# Reading a minibinder interface on an acyl dehydratase

The binder covers a patch of acyl dehydratase made of an exposed strand, neighboring helices and a proline-rich loop near the C-terminus. It is a 70-residue minibinder whose third strand pairs with the target strand, while its first helix lies against the target helices.

Target sequence: MSAPLEDLLKMTPEEIQSHNERPTADELRNKTQTYYEDVNVGDELPKYVYNQTPTHLFRWSAAIENFHRIHYDLDFGMNHDKNPSILVHGSWKQSVVPQYLKDFTLPKGWPWKASFEHRAMLVPGDTLIVWAIVTNKYEKGGMGFIEVDLGMKTQDGVESMPGSATVVLPLKGGIDIPYPFVAPKD

Starting binder sequence: MKRPLIEVTVRVEIGDRVREVRIVFEPSEALRALRALFREIPLPAPDGSPASAYPPGTRVDIETSEAEER

Predicted structure:
Amino acid sequence: MSAPLEDLLKMTPEEIQSHNERPTADELRNKTQTYYEDVNVGDELPKYVYNQTPTHLFRWSAAIENFHRIHYDLDFGMNHDKNPSILVHGSWKQSVVPQYLKDFTLPKGWPWKASFEHRAMLVPGDTLIVWAIVTNKYEKGGMGFIEVDLGMKTQDGVESMPGSATVVLPLKGGIDIPYPFVAPKD
Amino acid sequence: MKRPLIEVTVRVEIGDRVREVRIVFEPSEALRALRALFREIPLPAPDGSPASAYPPGTRVDIETSEAEER
């Protein structure tokens, strides 16, 4: 069940700022490179946890200049659009995928591509658990390609955005991955 | 040689309706590019009104690579 909105409205600024579980900027800057050879089919990537509040929705709206009332106006969302509350932005959910994948590939890899499907609305008080599992790996052009299934499950076990992706990792002792990334030709 | 450019393509499908956004930017422009890429650009609802949210079944494809020469 989603956390009640009234409880979210009582949170202090400090509580809101610490509400997510993912690597810090310093941890990412100092991350040890995962190489293609280190990854096995069936491996799980680290999970990220996002707890959404009305303040988080406001921050995203301001950052991308998306001021649609469904994201901040409870009366409009519930009584006009008949939503269960104000809504978490689909664009925010989409933005999490390349960041999650990029973080896994840092510092020398690259998140090449992803495909996914929106399946559920999210509201403030929902917890979103980002997950990925390695499904395949192959070498091409001197680089290591890792395929994953991924998604974003809610606290109730509902998969809200299932998909798949391909990321690129260096081989041990191999070439540098091009920056910007250039896919090898067939 | 020009400065390297990153291309990000996002394709959004709602039923048989498709919208594709292509952003090309220098790495130093990442914040501006992120804003442009992740603004809500929904397809109109079936009744022609602006869509307010992505309905269930909306598919998204994202790809990133060096920009092709024009």
């Amino acid at each position: 069940m989603s956390a009640p909105l009234e409880d979210l409205l009582k949170m202090t600024p400090e509580e809101i700022q610490s509400h997510n579980e993912r690597p810090t900027a310093d941890e990412l800057r100092n991350k040890t490179q995962t190489y293609y050879e280190d990854v096995n089919v069936g491996d799980e990537l680290p999970k990220y946890v996002y707890n959404q509040t009305p303040t988080h929705l406001f921050r995203w709206s301001a950052a991308i200049e998306n001021f649609h009332r469904i994201h901040y106006d409870l009366d409009f969302g519930m009584n006009h659009d008949k939503n269960p509350s104000i809504l978490v932005h689909g664009s925010w959910k989409q933005s999490v995928v390349p960041q999650y994948l990029k973080d896994f590939t840092l510092p020398k890899g690259w998140p090449w591509k992803a495909s996914f499907e929106h399946r559920a609305m999210l509201v403030p008080g929902d917890t979103l658990i980002v997950w990925a599992i390695v499904t395949n790996k192959y070498e091409k052009g001197g680089m290591g390609f890792i395929e994953v299934d991924l998604g974003m499950k809610t606290q109730d076990g509902v998969e809200s955005m299932p998909g798949s992706a391909t990321v690129v990792l260096p081989l041990k002792g191999g070439i540098d991955i091009p920056y910007p990334f250039v896919a090898p030709k067939d | 040689m020009k400065r390297p450019l990153i291309e990000v393509t996002v394709r959004v499908e709602i039923g048989d309706r498709v919208r594709e956004v292509r952003i090309v930017f220098e790495p130093s422009e990442a914040l501006r590019a992120l804003r442009a890429l992740f603004r809500e650009i929904p397809l109109p609802a079936p009744d022609g009104s602006p869509a307010s949210a992505y309905p269930p079944g909306t598919r998204v494809d994202i790809e990133t690579s060096e920009a092709e020469e024009r």

All structures and binding effects here come from computer prediction, not experiment. Each step mutates the running best and is compared with it.

## Step 1: F38H

Problem: Phe38, in the binder's first helix, packs against target Trp60, Gln94 and Ser95, and its backbone hydrogen-bonds to Ser91. What does F38H do?

Solution: Predicted binding is stronger, and F38H enters the running best. His38 rests against target Ile64 and Ser91 instead, while binder Val60 loses contact with target Gln94. A smaller, more polar ring may suit this partly polar surface, though the contacts alone do not explain the gain.

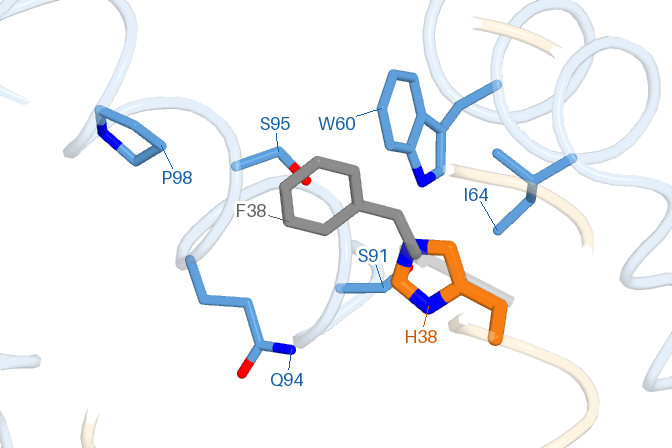
F38H near target Trp60, Ile64, Ser91, Gln94 and Ser95, with the old side chain gray, the new one orange and target residues blue. The close-ups each come from a single predicted structure, whose polar contacts are dashed; the text counts only contacts that most of the models share.

## Step 2: E66R

Problem: Glu66, in the binder's third strand, lies against target Pro180 and Val182 and shares a backbone hydrogen bond with Phe181. How does the charge reversal E66R fare?

Solution: The calculation favors it, so it is carried forward. Arg66 keeps those contacts and adds hydrogen bonds to the backbone of target Tyr179 and Pro180. The likely reason is that arginine can donate hydrogen bonds to carbonyl oxygens, which charged glutamate cannot.

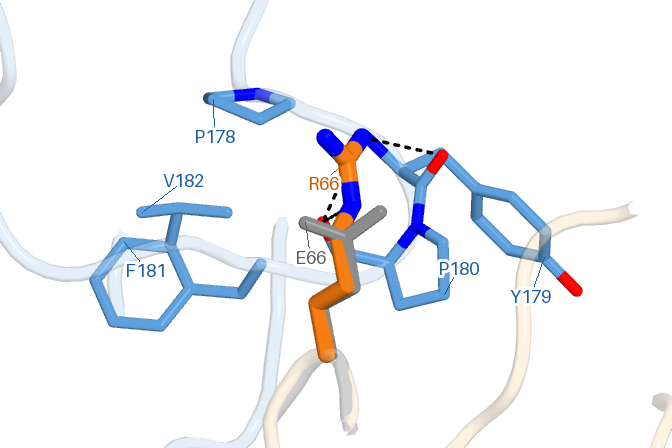
E66R beside target residues Pro178 to Val182.

## Step 3: R35K

Problem: Arg35, in the binder's first helix, hydrogen-bonds to the backbone of target Ala63, touches Ile64 and Glu65, and forms a salt bridge with Glu65. What follows from R35K?

Solution: Predicted binding is about the same, and Arg35 stays. Lysine holds on to target Glu65 but gives up Ala63 and Ile64. Elsewhere, binder Ser52 replaces Ala51 as a partner of target His68, and binder Tyr54 hydrogen-bonds to target Gln94. These shifts may offset one another.

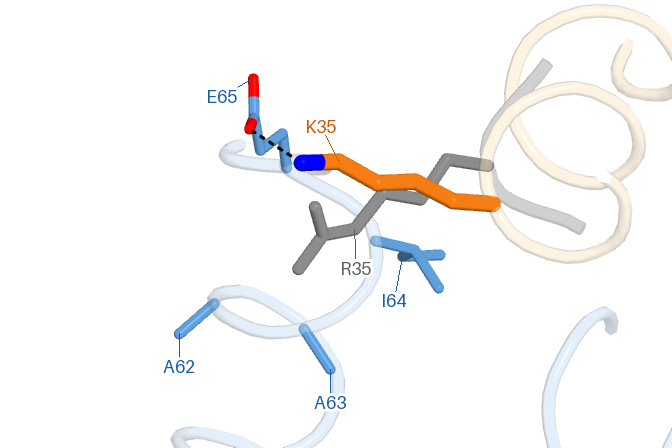
R35K with target Ala62, Ala63, Ile64 and Glu65.

## Step 4: S65E

Problem: Ser65, in the binder's third strand, only brushes target Trp110, Pro180 and Phe181. What is the effect of S65E?

Solution: The calculation has no real preference, and serine remains. The longer glutamate settles against target Phe181, while binder Ala51 loses its backbone hydrogen bond to target His68. These nonpolar neighbors offer no complementary charge, which may limit what a carboxylate can add.

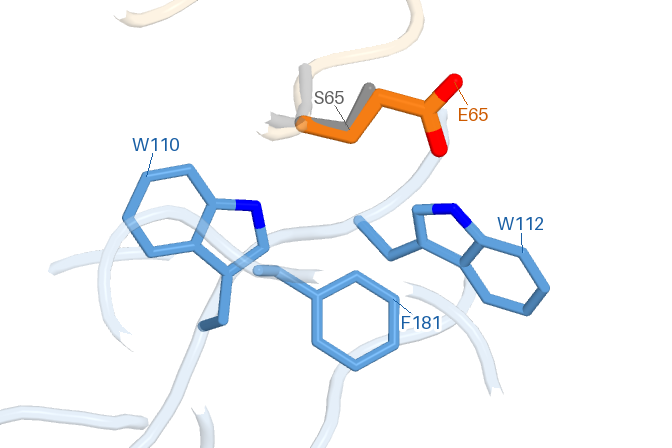
S65E near target Trp110, Trp112 and Phe181.

## Step 5: I41L

Problem: Ile41, in the binder's first helix, makes no consistent contact with the target. Does I41L matter?

Solution: It is predicted to improve binding and joins F38H and E66R in the running best. Leu41 just grazes target Gln94, too little to explain the result. Leucine generally suits helices better than the beta-branched isoleucine, so the benefit may lie in the binder's own shape.

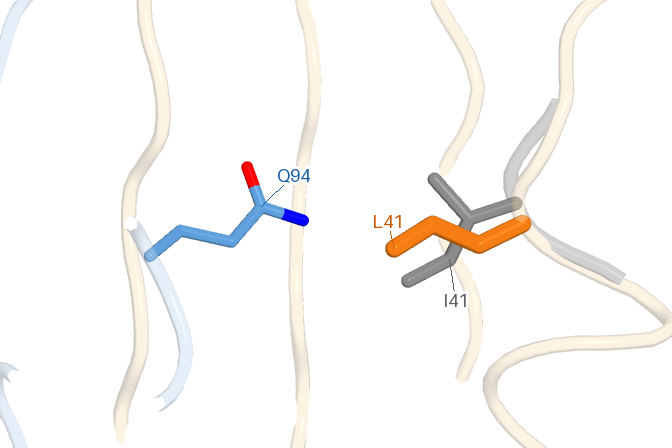
I41L next to target Gln94.

## Step 6: R66V

Problem: In the running best, binder Arg66 hydrogen-bonds to the backbone of target Tyr179, pairs with the Phe181 backbone and packs against Pro180 and Val182. What happens with R66V?

Solution: Predicted binding is weaker, so arginine is retained. Valine still meets target Pro180 and Val182, but both hydrogen bonds vanish. Nearby, binder Thr64 loses bonds to target Trp110 and Pro111 and gains one to Trp112. Together with E66R, this suggests that the loop rewards a long hydrogen-bond donor over packing alone.

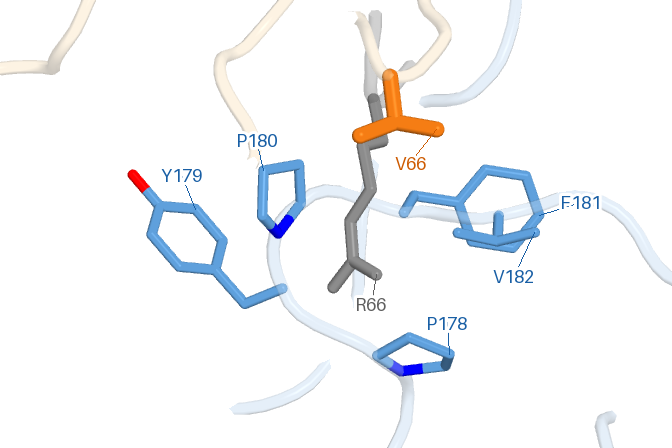
R66V alongside target residues Pro178 to Val182.

## Step 7: L34I

Problem: Leu34, in the binder's first helix, nestles against target Trp60 and Ile64. How does its isomer do in L34I?

Solution: Predicted binding hardly moves, and Leu34 stays. Ile34 has no lasting target contact, and binder Arg35 also comes away from target Ile64 and Glu65, losing its salt bridge. The contacts do not explain the tie; this part of the helix may contribute less than it appears to.

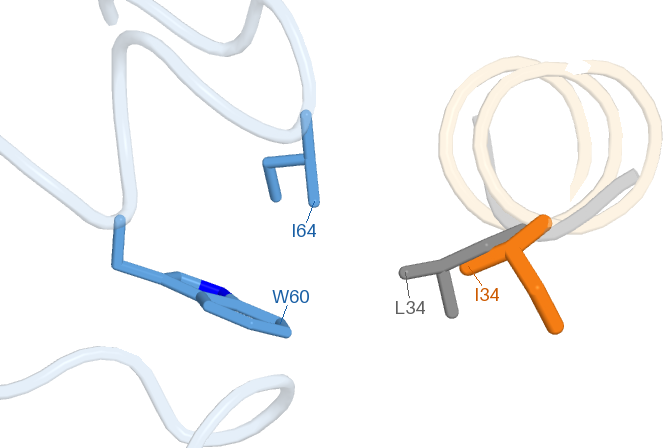
L34I with target Trp60 and Ile64.

## Step 8: T64S

Problem: Thr64, in the binder's third strand, packs against target Trp110 and hydrogen-bonds to it, and also bonds to the backbone of Pro111 and Trp112. What comes of removing its methyl group with T64S?

Solution: The calculation rates the two alike, so threonine remains. Ser64 reproduces all these interactions, and binder Tyr54 gains contact with target Ser91 and Gln94. The shared hydroxyl and backbone probably do the work here.

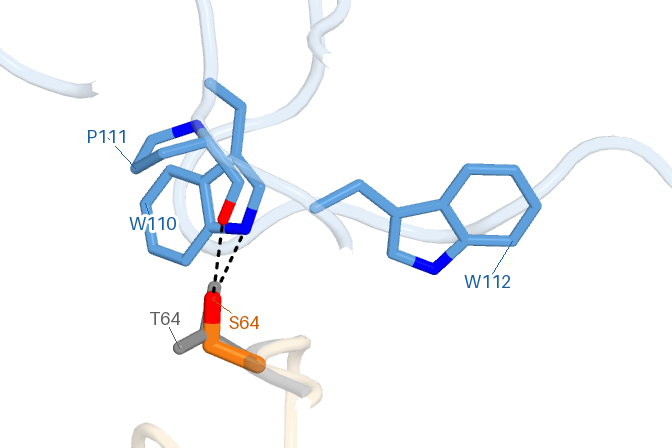
T64S against target Trp110, Pro111 and Trp112.

## Step 9: R59K

Problem: Arg59, in the binder's third strand, lies against target Glu117. How does R59K compare?

Solution: Predicted binding is essentially unchanged, and the mutation is set aside. Lys59 makes only glancing contact with target Phe116 and Glu117. Both side chains are positive and neither forms a modelled salt bridge, so there may be little to lose.

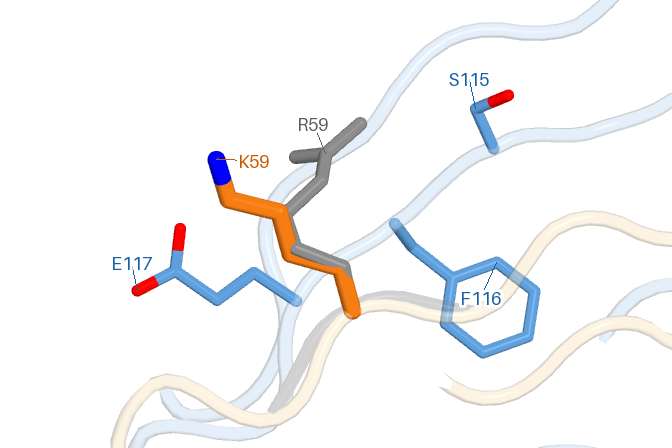
R59K near target Ser115, Phe116 and Glu117.

## Step 10: D61V

Problem: Asp61, in the binder's third strand, hydrogen-bonds to target Ser115. What does the nonpolar replacement D61V bring?

Solution: It is neither favored nor disfavored by the calculation, and Asp61 stays. Valine loses the bond and only skims target Ala114 and Ser115. The bond may be worth little where water can compete for it, or valine's preference for strands may compensate.

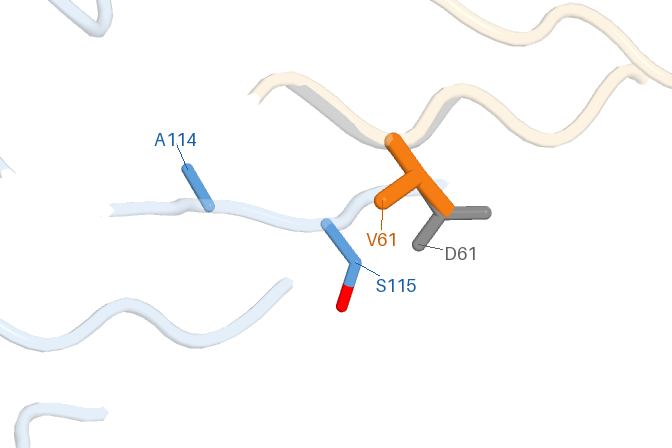
D61V beside target Ala114 and Ser115.

## Step 11: L5I

Problem: Leu5, in a loop near the binder's N-terminus, lightly touches target Pro180. What is the result of L5I?

Solution: Predicted binding holds level, leaving leucine in place. Ile5 touches target Pro180 just as lightly, and binder Pro4 picks up contact with target Tyr179. Side-chain branching probably matters little at the rim of the interface.

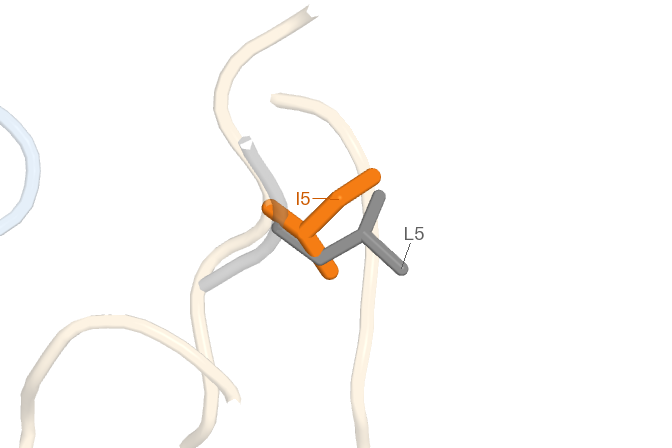
L5I, with no target residue near enough to be drawn.

## Step 12: T58S

Problem: Thr58, in the binder's third strand, rests on target His118 and pairs with its backbone. How does T58S turn out?

Solution: The calculation finds little difference, and Thr58 is kept. Serine preserves both interactions, while binder Tyr54 gains contact with target Ser91 and Gln94. The hydrogen bond runs between main chains, which likely makes the methyl group dispensable.

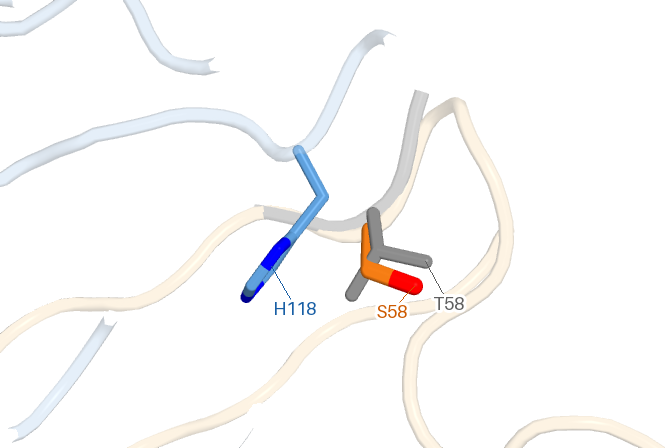
T58S next to target His118.

## Step 13: R35K

Problem: Binder Arg35 still bonds to the backbone of target Ala63, touches Ile64 and makes its salt bridge with Glu65. What does R35K do now that Leu41 is present?

Solution: Predicted binding is again similar, so arginine stays. Lys35 retains only the packing and salt bridge with target Glu65. This time there are no gains elsewhere, suggesting that arginine's additional contacts contribute little.

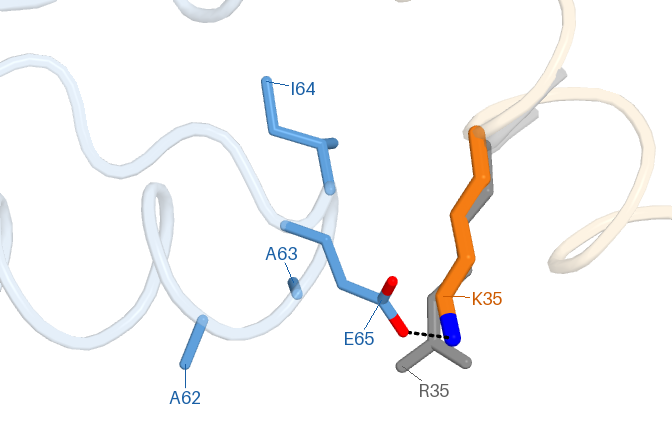
R35K among target Ala62, Ala63, Ile64 and Glu65.

## Step 14: L31A

Problem: Leu31, in the binder's first helix, has marginal contact with target Ala63. What does trimming it with L31A do?

Solution: The mutation is roughly neutral for predicted binding and is not adopted. Ala31 loses that contact; binder His38 now meets target Trp60, and binder Arg35 leaves target Ile64. Leucine presumably buries too little target surface to be missed.

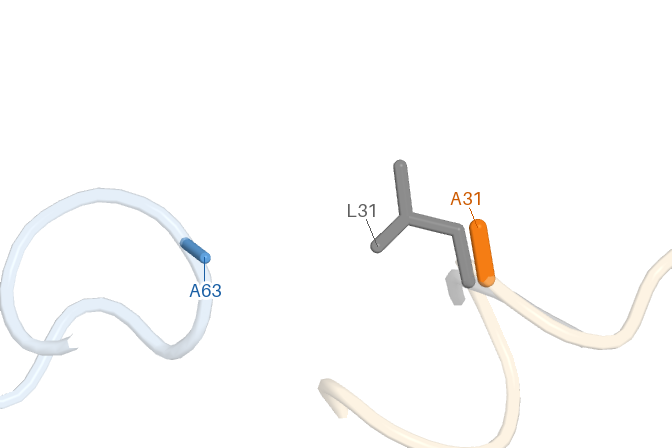
L31A near target Ala63.

## Step 15: P55A

Problem: Pro55, in the loop before the binder's third strand, just reaches target His118. What happens when P55A removes its ring?

Solution: Predicted binding stays much as it is, and proline remains. Ala55 also grazes target His118. Binder Tyr54 gains contact with target Ser91 and Gln94, and binder Pro56 with target Met121. The loop seems able to adjust without proline's rigidity, though with no net benefit.

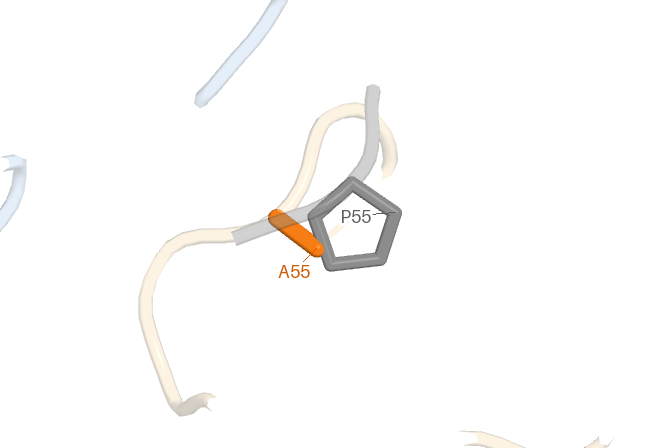
P55A, where no target residue lies close enough to be shown.

## The best design and what the target asks for

The best design is F38H/I41L/E66R. Its predicted binding is much stronger than that of the starting binder, and its interface is modelled with confidence.

Final binder sequence: MKRPLIEVTVRVEIGDRVREVRIVFEPSEALRALRALHRELPLPAPDGSPASAYPPGTRVDIETSRAEER

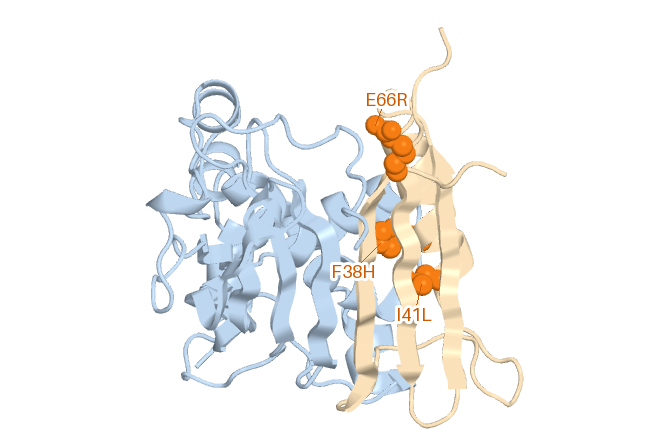
The final complex, with the target pale blue, the binder pale orange and side chains that differ from the start as orange spheres.

The modelled interface rests on strand pairing: binder Gly57, Thr58, Val60, Ile62 and Thr64 hydrogen-bond to the target backbone between Trp112 and His118. Nonpolar binder Val60 and Ile62 cover target Phe116, and binder Pro4, Ile6 and Pro27 meet the Tyr179–Pro180 loop, although no step tests these five side chains.

The predictions favor a long hydrogen-bond donor, arginine, at binder position 66, facing the backbone of that loop. In the binder's helix they favor histidine over phenylalanine at 38 and leucine over isoleucine at 41, for less certain reasons. Either small hydroxyl residue serves at binder positions 58 and 64, and either arginine or lysine at 35 and 59. Binder positions 5, 31, 34, 55, 61 and 65 tolerate the one alternative tried at each.

What the predictions advise against most clearly is a short nonpolar or an acidic side chain at binder position 66, since neither can donate to the target loop's carbonyls.